How can a small helical protein hold on to a surface where hydrophobic side chains lie among acidic ones? Covering nonpolar atoms is generally favorable, but taking water away from a carboxylate is costly unless another polar partner replaces it. That is the problem posed by this site on an SMI1/KNR4 family protein from Pseudomonas.

Target sequence: MQDLIKRMDGWLQQHRAAYYATLANGVSVAAFEDYERRTGITLPADLRALWSWKDGSTEEALFTNHMFISVEDSMSSKLELDGMIGSDFEDPEWWKRQWVPFTQSFGGDHLCIDIVSEKPGEIIDFWHDDPRREVVAPTLEDWLRSLVEIMESGRLELA

Starting binder, a three-helix design of 70 residues: SNKAKLIRKRPREIDKAFRKIKEKKPEVIEEVNKKLFKVLGKLLRSGKRDYDSREKYYDEMDEILKKYEQ

This is the structural model for those sequences.
């Protein structure tokens, strides 16, 4: 994780300086403790590393259709979605309490880390209006490696 | 419910319009993307998650998209 974060940090400073300037400072342990207290889950170390680096942006997407969101915005989205289980969500597989969102699209799609599965740390592609729930990476580290390789190869799509 | 329909329908329409612009006018798509995410950022910073607040932000996104569909 730390080597990949360092590579992404350097690449963003060099190639997307305006975006880099919108990133909020990384959060402290107190923010993670508040998240865990209010949601009842344990944040994985790799996700803590990501939010310790930077606390997302509220101005631009990190890639394609996804904004890297703050720990606070993640918690707010999760609390809202958790509250819809058994009421607005008829399908019990629509949203799960073990999912932690860390990105958001215009329409409320998320990449989420699944913290309580047979393969803990899987990255789930949550669609706000589609029941598909694809595993897009086996871990957050694998997901970040793929993103950084796309960045460094000059193939990152911003839209 | 009406809440679930509003959450699903408006973003689907926005995604569809965005894809049309990306296909037909790829040279402006980064500019459009930036404008749409600024609107999302306003919603997030407001802390307001009720339907009336979301609808206003979706209306703003729709107005942005209409300008580029000409």
């Amino acid at each position: 994780m730390q080597d990949l974060i360092k590579r992404m940090d350097g690449w963003l400073q060099q190639h997307r300086a305006a975006y880099y300037a919108t990133l909020a400072n990384g959060v402290s342990v107190a923010a993670f403790e508040d998240y865990e207290r209010r949601t009842g889950i344990t944040l994985p170390a790799d996700l803590r590393a990501l939010w310790s680096w930077k606390d997302g942006s509220t101005e631009e997407a990190l890639f394609t259709n996804h904004m890297f969101i703050s720990v606070e915005d993640s918690m707010s989205s999760k609390l809202e979605l958790d509250g819809m289980i058994g009421s607005d969500f008829e399908d019990p597989e629509w949203w799960k309490r073990q999912w932690v969102p860390f990105t958001q699209s215009f329409g409320g799609d998320h990449l989420c880390i699944d913290i309580v599965s047979e393969k803990p740390g899987e990255i789930i592609d949550f669609w706000h209006d589609d029941p598909r729930r694809e595993v897009v990476a086996p871990t957050l580290e694998d997901w970040l490696r793929s993103l950084v390789e796309i960045m460094e190869s000059g193939r990152l799509e911003l839209a | 419910s009406n809440k679930a329909k509003l959450i699903r329908k408006r973003p689907r329409e926005i995604d569809k319009a965005f894809r049309k612009i990306k296909e037909k006018k790829p040279e402006v798509i980064e500019e459009v993307n930036k404008k749409l995410f600024k609107v999302l950022g306003k919603l997030l910073r407001s802390g307001k998650r009720d339907y009336d607040s979301r609808e206003k932000y979706y209306d703003e996104m729709d107005e942005i998209l209409k300008k580029y569909e000409q």

All structures and outcomes here come from computational predictions of the interface, and none has been measured.

The first variant is Phe18Tyr, in helix 1 of the binder, where the phenylalanine rests against the target's Phe106. Relative to the starting design, the change is predicted to strongly disfavor complex formation. The variant cannot be placed reliably on the target, so its contacts are unknown. Tyrosine adds only a hydroxyl, which suggests that this spot lacks the room or the polar partner for one.

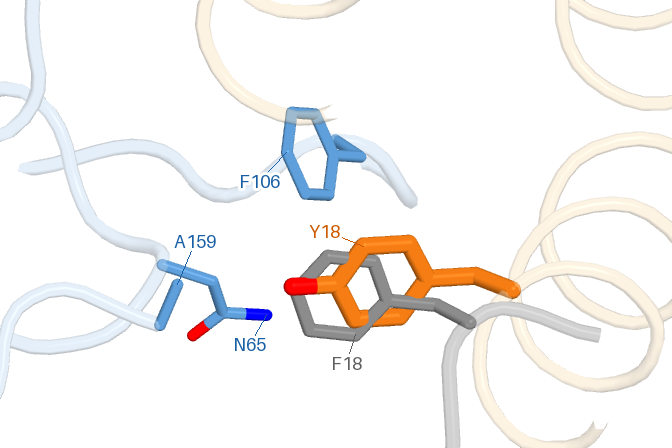
Phe18Tyr near the target's Asn65, Phe106 and Ala159, with the old side chain in gray, the new one in orange and target residues in blue. Dashes in these pictures mark polar contacts in a single prediction; the text counts only contacts that most of the models share.

Arg54Lys alters a helix 3 residue that forms a salt bridge with the target's Glu80. Placed in the starting design, it leaves predicted binding about where it was, and it is not kept. Lysine makes the same bridge, so either positive group seems to serve in this setting.

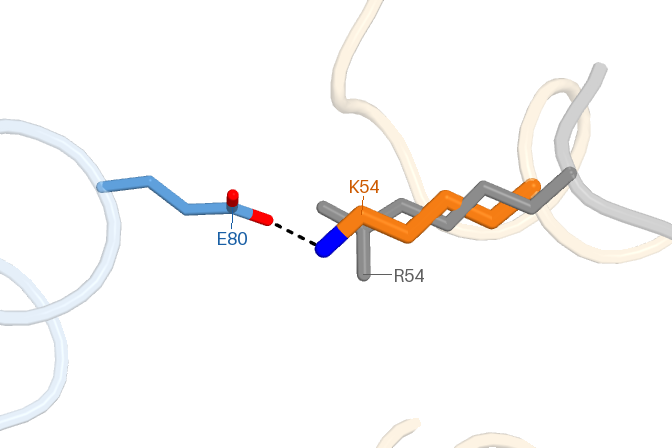
Arg54Lys with the target's Glu80.

Glu55Met replaces the next residue in helix 3, which has no lasting contact with the target. The change is expected to make the binder more potent, and this variant becomes the best design so far. Methionine makes no lasting contact either, so contacts do not explain the gain. Removing a negative charge from a binder facing an acidic target may contribute.

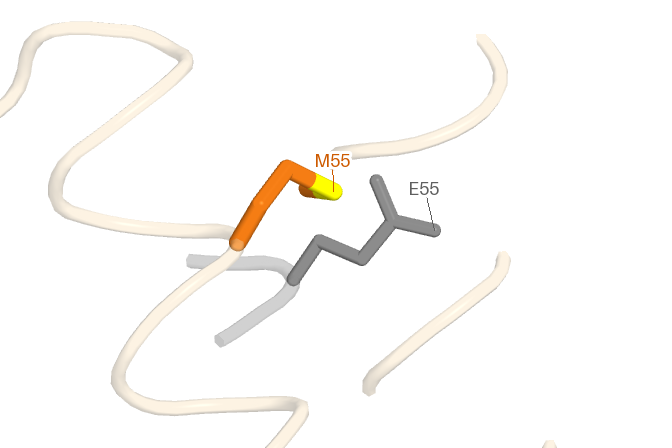
Glu55Met, with no target residue near enough to be drawn.

Phe18Leu returns to the binder ring that lies against the target's Phe106. With leucine there, modelled binding is greatly diminished compared with the best design so far, and no dependable arrangement of the complex emerges. Leucine keeps the hydrophobicity and tyrosine the ring, yet neither substitutes, so the position probably depends on phenylalanine's particular shape and nonpolar edge.

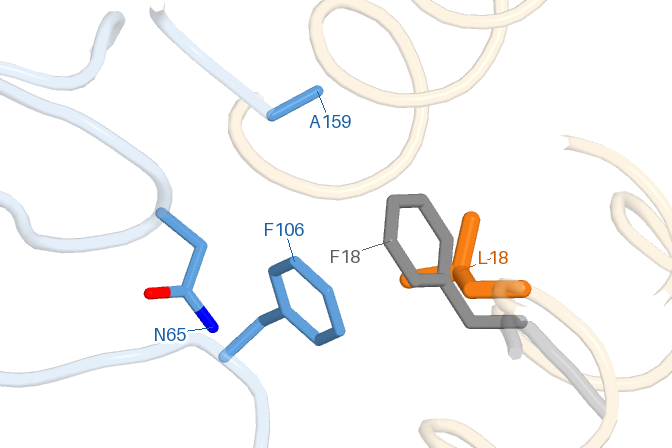
Phe18Leu with the target's Asn65, Phe106 and Ala159.

Arg49Val falls in the loop between binder helices 2 and 3, where arginine leans on the target's Ser76 and hydrogen-bonds to its Ser77. This variant gives a large loss of predicted affinity. Its position on the target is uncertain, but a short, branched hydrocarbon presumably cannot replace arginine's reach or hydrogen bonding.

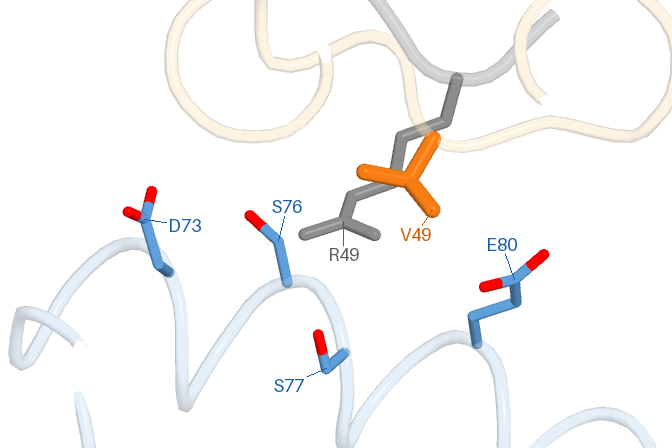
Arg49Val with the target's Asp73, Ser76, Ser77 and Glu80.

The next change is Leu44Phe, at a helix 2 leucine touching the target's Thr58 and Asp73. Here predicted binding roughly holds, and the change is not carried forward. The ring keeps the contact with Asp73 and trades Thr58 for the target's Met67 and Gln104. Elsewhere, binder Lys34 gains a salt bridge to target Glu60, while binder Arg49 slips off target Ser76. These gains and losses may simply cancel.

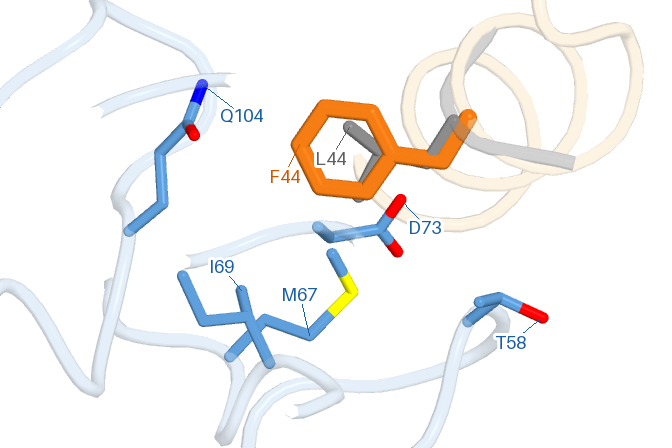
Leu44Phe among the target's Thr58, Met67, Ile69, Asp73 and Gln104.

Leu40Phe makes the same substitution one turn earlier, where leucine nestles against the target's Met67, Gln104 and Phe106. Relative to the best design so far, it is predicted to disfavor complex formation. The ring retains Gln104 and Phe106 but loses Met67, and binder Asn33 and Phe37 lose contact with target Asn65 and His66, respectively. The extra bulk probably disturbs the neighboring fit.

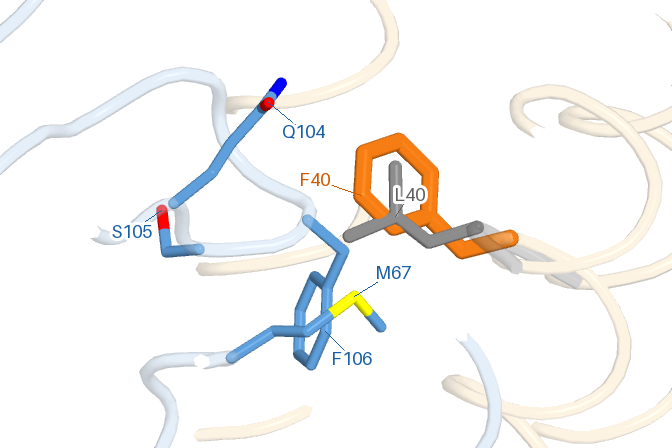
Leu40Phe with the target's Met67, Gln104, Ser105 and Phe106.

Pro11Arg replaces a helix 1 proline that sits against the target's Gly107. Placed in the best design so far, it shifts computed binding strongly for the better and is carried forward with Glu55Met. Arginine still touches Gly107, but other contacts rearrange. Binder Asp15 gains a hydrogen bond to target His128, binder Glu30 meets target Leu158, and binder Asn33 moves a hydrogen bond from the target's Asn65 to its Thr64 backbone. Binder Arg12 and Arg45 each give up a polar interaction. Removing proline may let the helix settle differently, and positive charge may suit the acidic surroundings, but this variant cannot separate those effects.

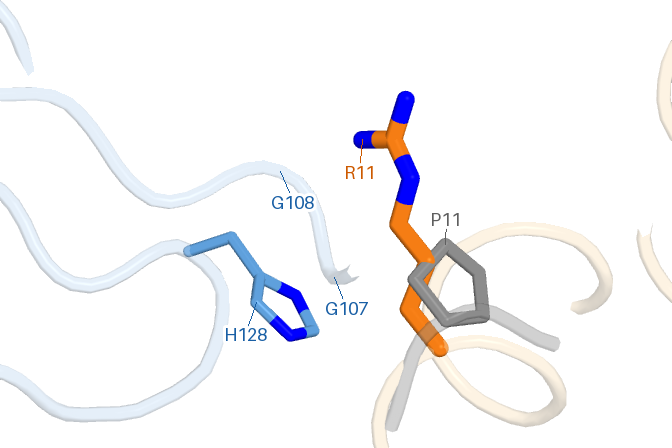
Pro11Arg with the target's Gly107, Gly108 and His128.

Phe37Lys changes a helix 2 ring surrounded by the target's Ala61, Asn65, His66, Met67, Ser105 and Phe106. In the presence of lysine, predicted binding is greatly diminished, and the binder finds no convincing placement. The likely cost is twofold, since the ring's broad packing disappears and a charge enters a sheltered pocket.

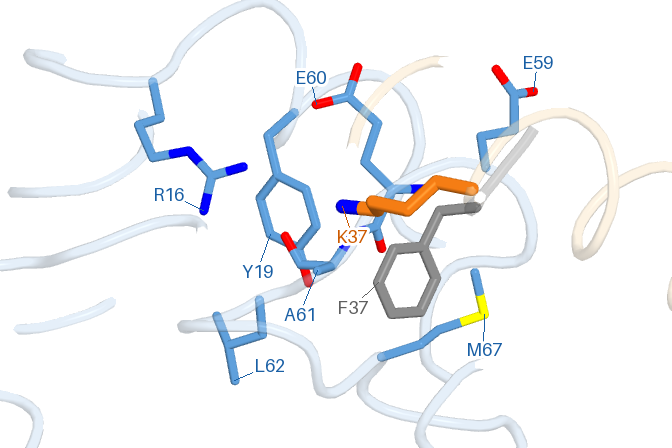
Phe37Lys, laid onto the earlier design's pose, with the target's Arg16, Tyr19, Glu59, Glu60, Ala61, Leu62 and Met67.

Arg49Ser revisits the binder's loop arginine, which now reaches the target's Asp73 backbone, Ser76 and Ser77 and forms a salt bridge with its Glu80. The variant shows a loss of predicted affinity. Serine keeps no persistent contact with the target. Although it can form hydrogen bonds, it is probably too short to span the gap, and it offers Glu80 no charge.

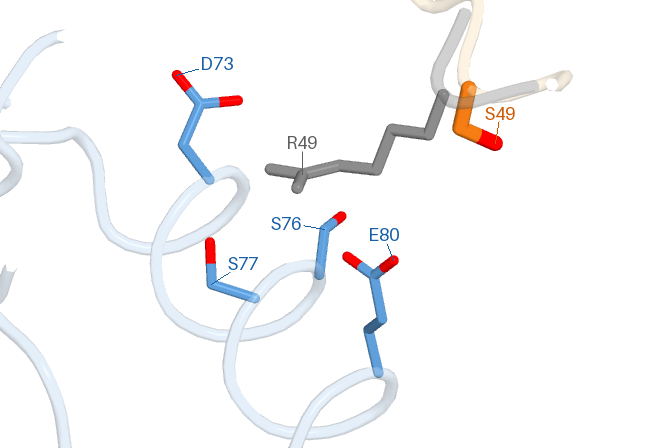
Arg49Ser with the target's Asp73, Ser76, Ser77 and Glu80.

Gly41Leu adds a side chain in helix 2, where glycine just grazes the target's Thr58. The computed consequence is much weaker binding, with no trustworthy model of the complex. A faint contact need not mean spare room: the helix may pass so close to the target that leucine cannot fit.

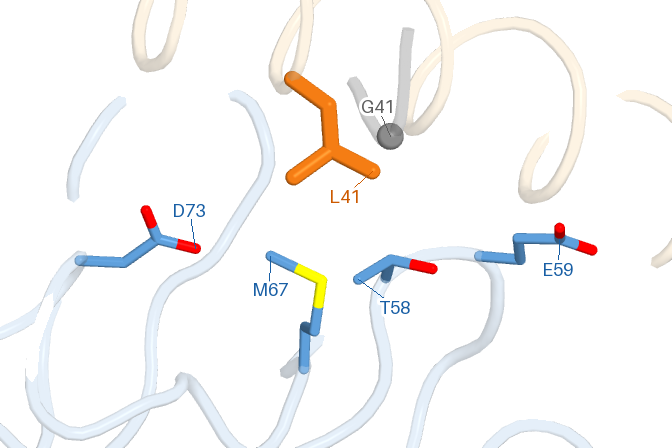
Gly41Leu with the target's Thr58, Glu59, Met67 and Asp73.

Phe37Arg again replaces the binder ring held among the target's Met67, Phe106 and their neighbors. Relative to the best design so far, it is predicted to strongly disfavor complex formation, and no reliable bound arrangement results. Even arginine's flat charged group seems unable to stand in for the ring, which, together with the lysine result, points to a pocket that prefers an uncharged occupant.

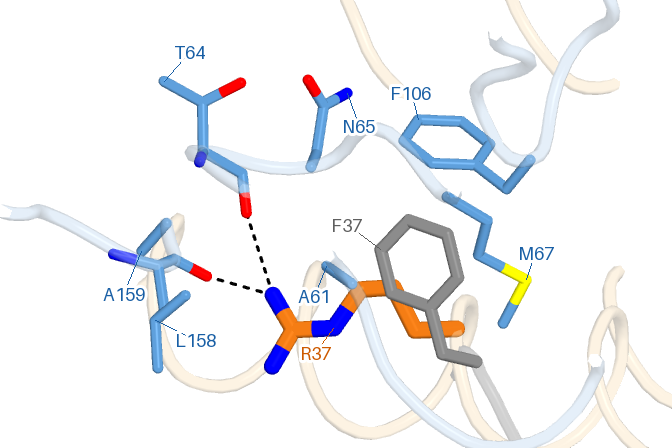
Phe37Arg with the target's Ala61, Thr64, Asn65, Met67, Phe106, Leu158 and Ala159.

Arg49Leu changes the loop residue that spans the target helix from Asp73 to Glu80. In the best design so far, it shifts predicted binding sharply for the worse. Leucine only brushes the target's Ser76, and the hydrogen bonds and salt bridge are gone. Valine, serine and leucine all lack arginine's length and charge. Serine may cost less because a small polar group is more comfortable beside this polar surface.

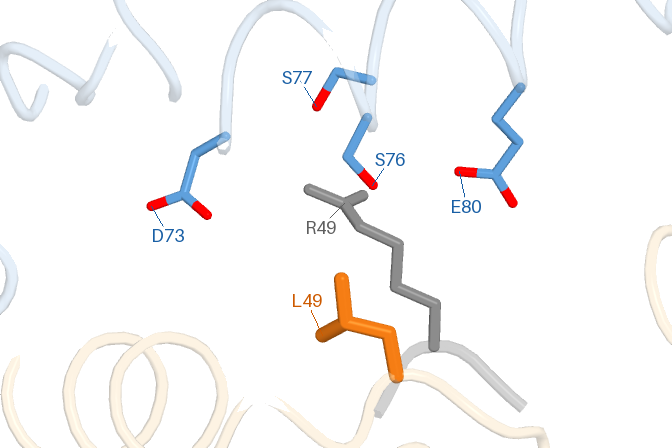
Arg49Leu with the target's Asp73, Ser76, Ser77 and Glu80.

Lys22Ile alters a helix 1 lysine that hydrogen-bonds to the backbone of Ala159, at the end of the target chain. The change is expected to render the binder far less potent. Isoleucine has no stable target contact, binder Glu30 leaves target Leu158, and binder Asn33 loses its bonds to the target backbone at Thr64 and Leu158. A new salt bridge from binder Arg49 to target Asp73 apparently cannot compensate. The lysine may hold the target's tail where other binder residues can reach it.

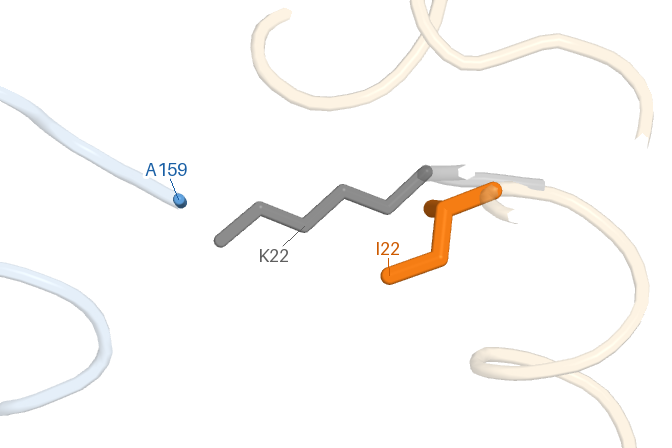
Lys22Ile with the target's Ala159.

Lys38Ile replaces a helix 2 lysine in glancing contact with the target's Glu59. With isoleucine present, modelled binding is greatly diminished. The glancing contact remains, and binder Arg49 gains a salt bridge to target Asp73, while binder Glu30 and Leu40 lose target Leu158 and Met67, respectively. These shifts do not readily explain so large an effect, though lost attraction to the target's acidic loop may play a part.

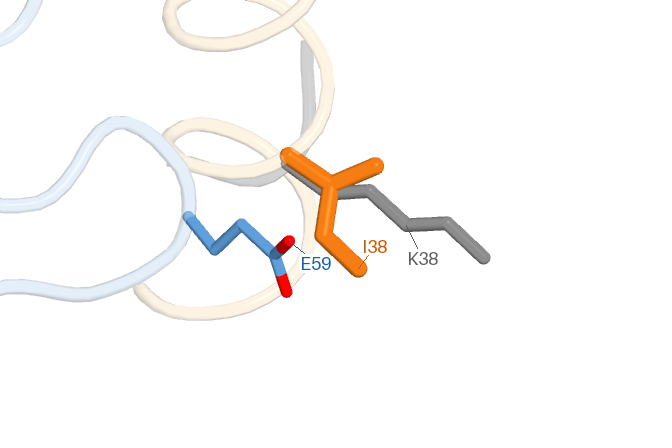
Lys38Ile with the target's Glu59.

Arg54Lys now comes up in the design carrying Glu55Met and Pro11Arg, where the arginine still pairs with the target's Glu80. The variant yields a gain in predicted affinity and is kept. Lysine preserves the bridge, while binder Arg8 gains a salt bridge to target Asp129 and binder Leu40 touches target Gln104. The same change was about neutral earlier, so its value seems to depend on the surrounding sequence, perhaps through a small shift in how the binder sits.

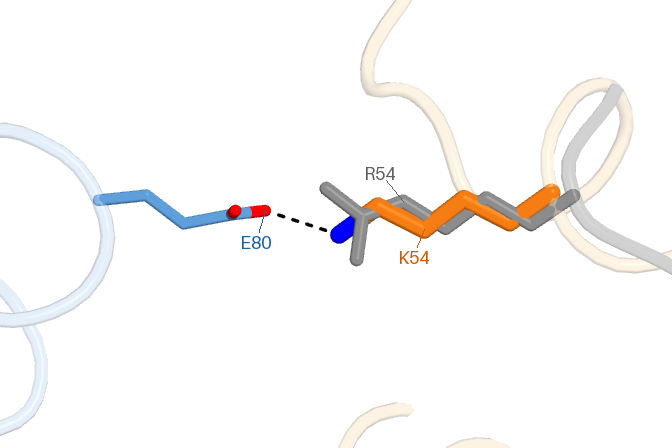
Arg54Lys beside the target's Glu80.

The best design overall combines Pro11Arg, Arg54Lys and Glu55Met, and it is predicted to bind far better than the starting design, with a confidently modelled interface.

Final sequence: SNKAKLIRKRRREIDKAFRKIKEKKPEVIEEVNKKLFKVLGKLLRSGKRDYDSKMKYYDEMDEILKKYEQ

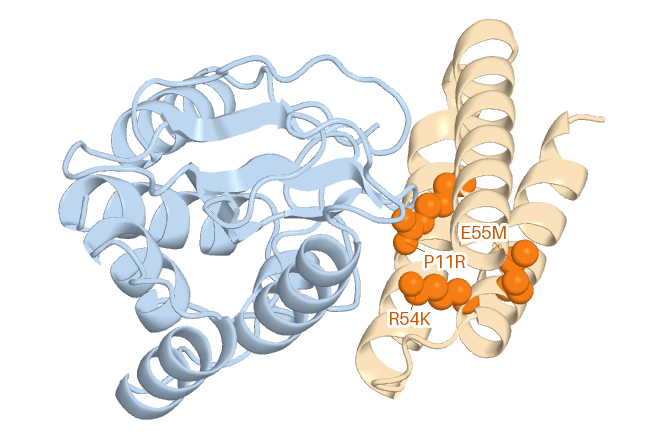
The final complex, with the target in pale blue, the binder in pale orange and the side chains that differ from the start as orange spheres.

The predictions favor a binder with a closely fitted nonpolar center. That means phenylalanine at binder position 18 against the target's Phe106, phenylalanine at 37 in the pocket lined by its Met67 and Phe106, leucine at 40 and glycine at 41. Position 44 accepts either leucine or phenylalanine.

Around that center, they favor long, positively charged binder side chains: Arg49 for the target helix from Asp73 to Glu80, Lys22 for its tail, Lys38 near its Glu59 and Lys54 at its Glu80. Arginine is preferred to proline at 11, and methionine to glutamate at 55. The changes they disfavor are tyrosine or leucine at 18, positive charge at 37, added bulk at 40 or 41, and uncharged replacements at 22, 38 or 49.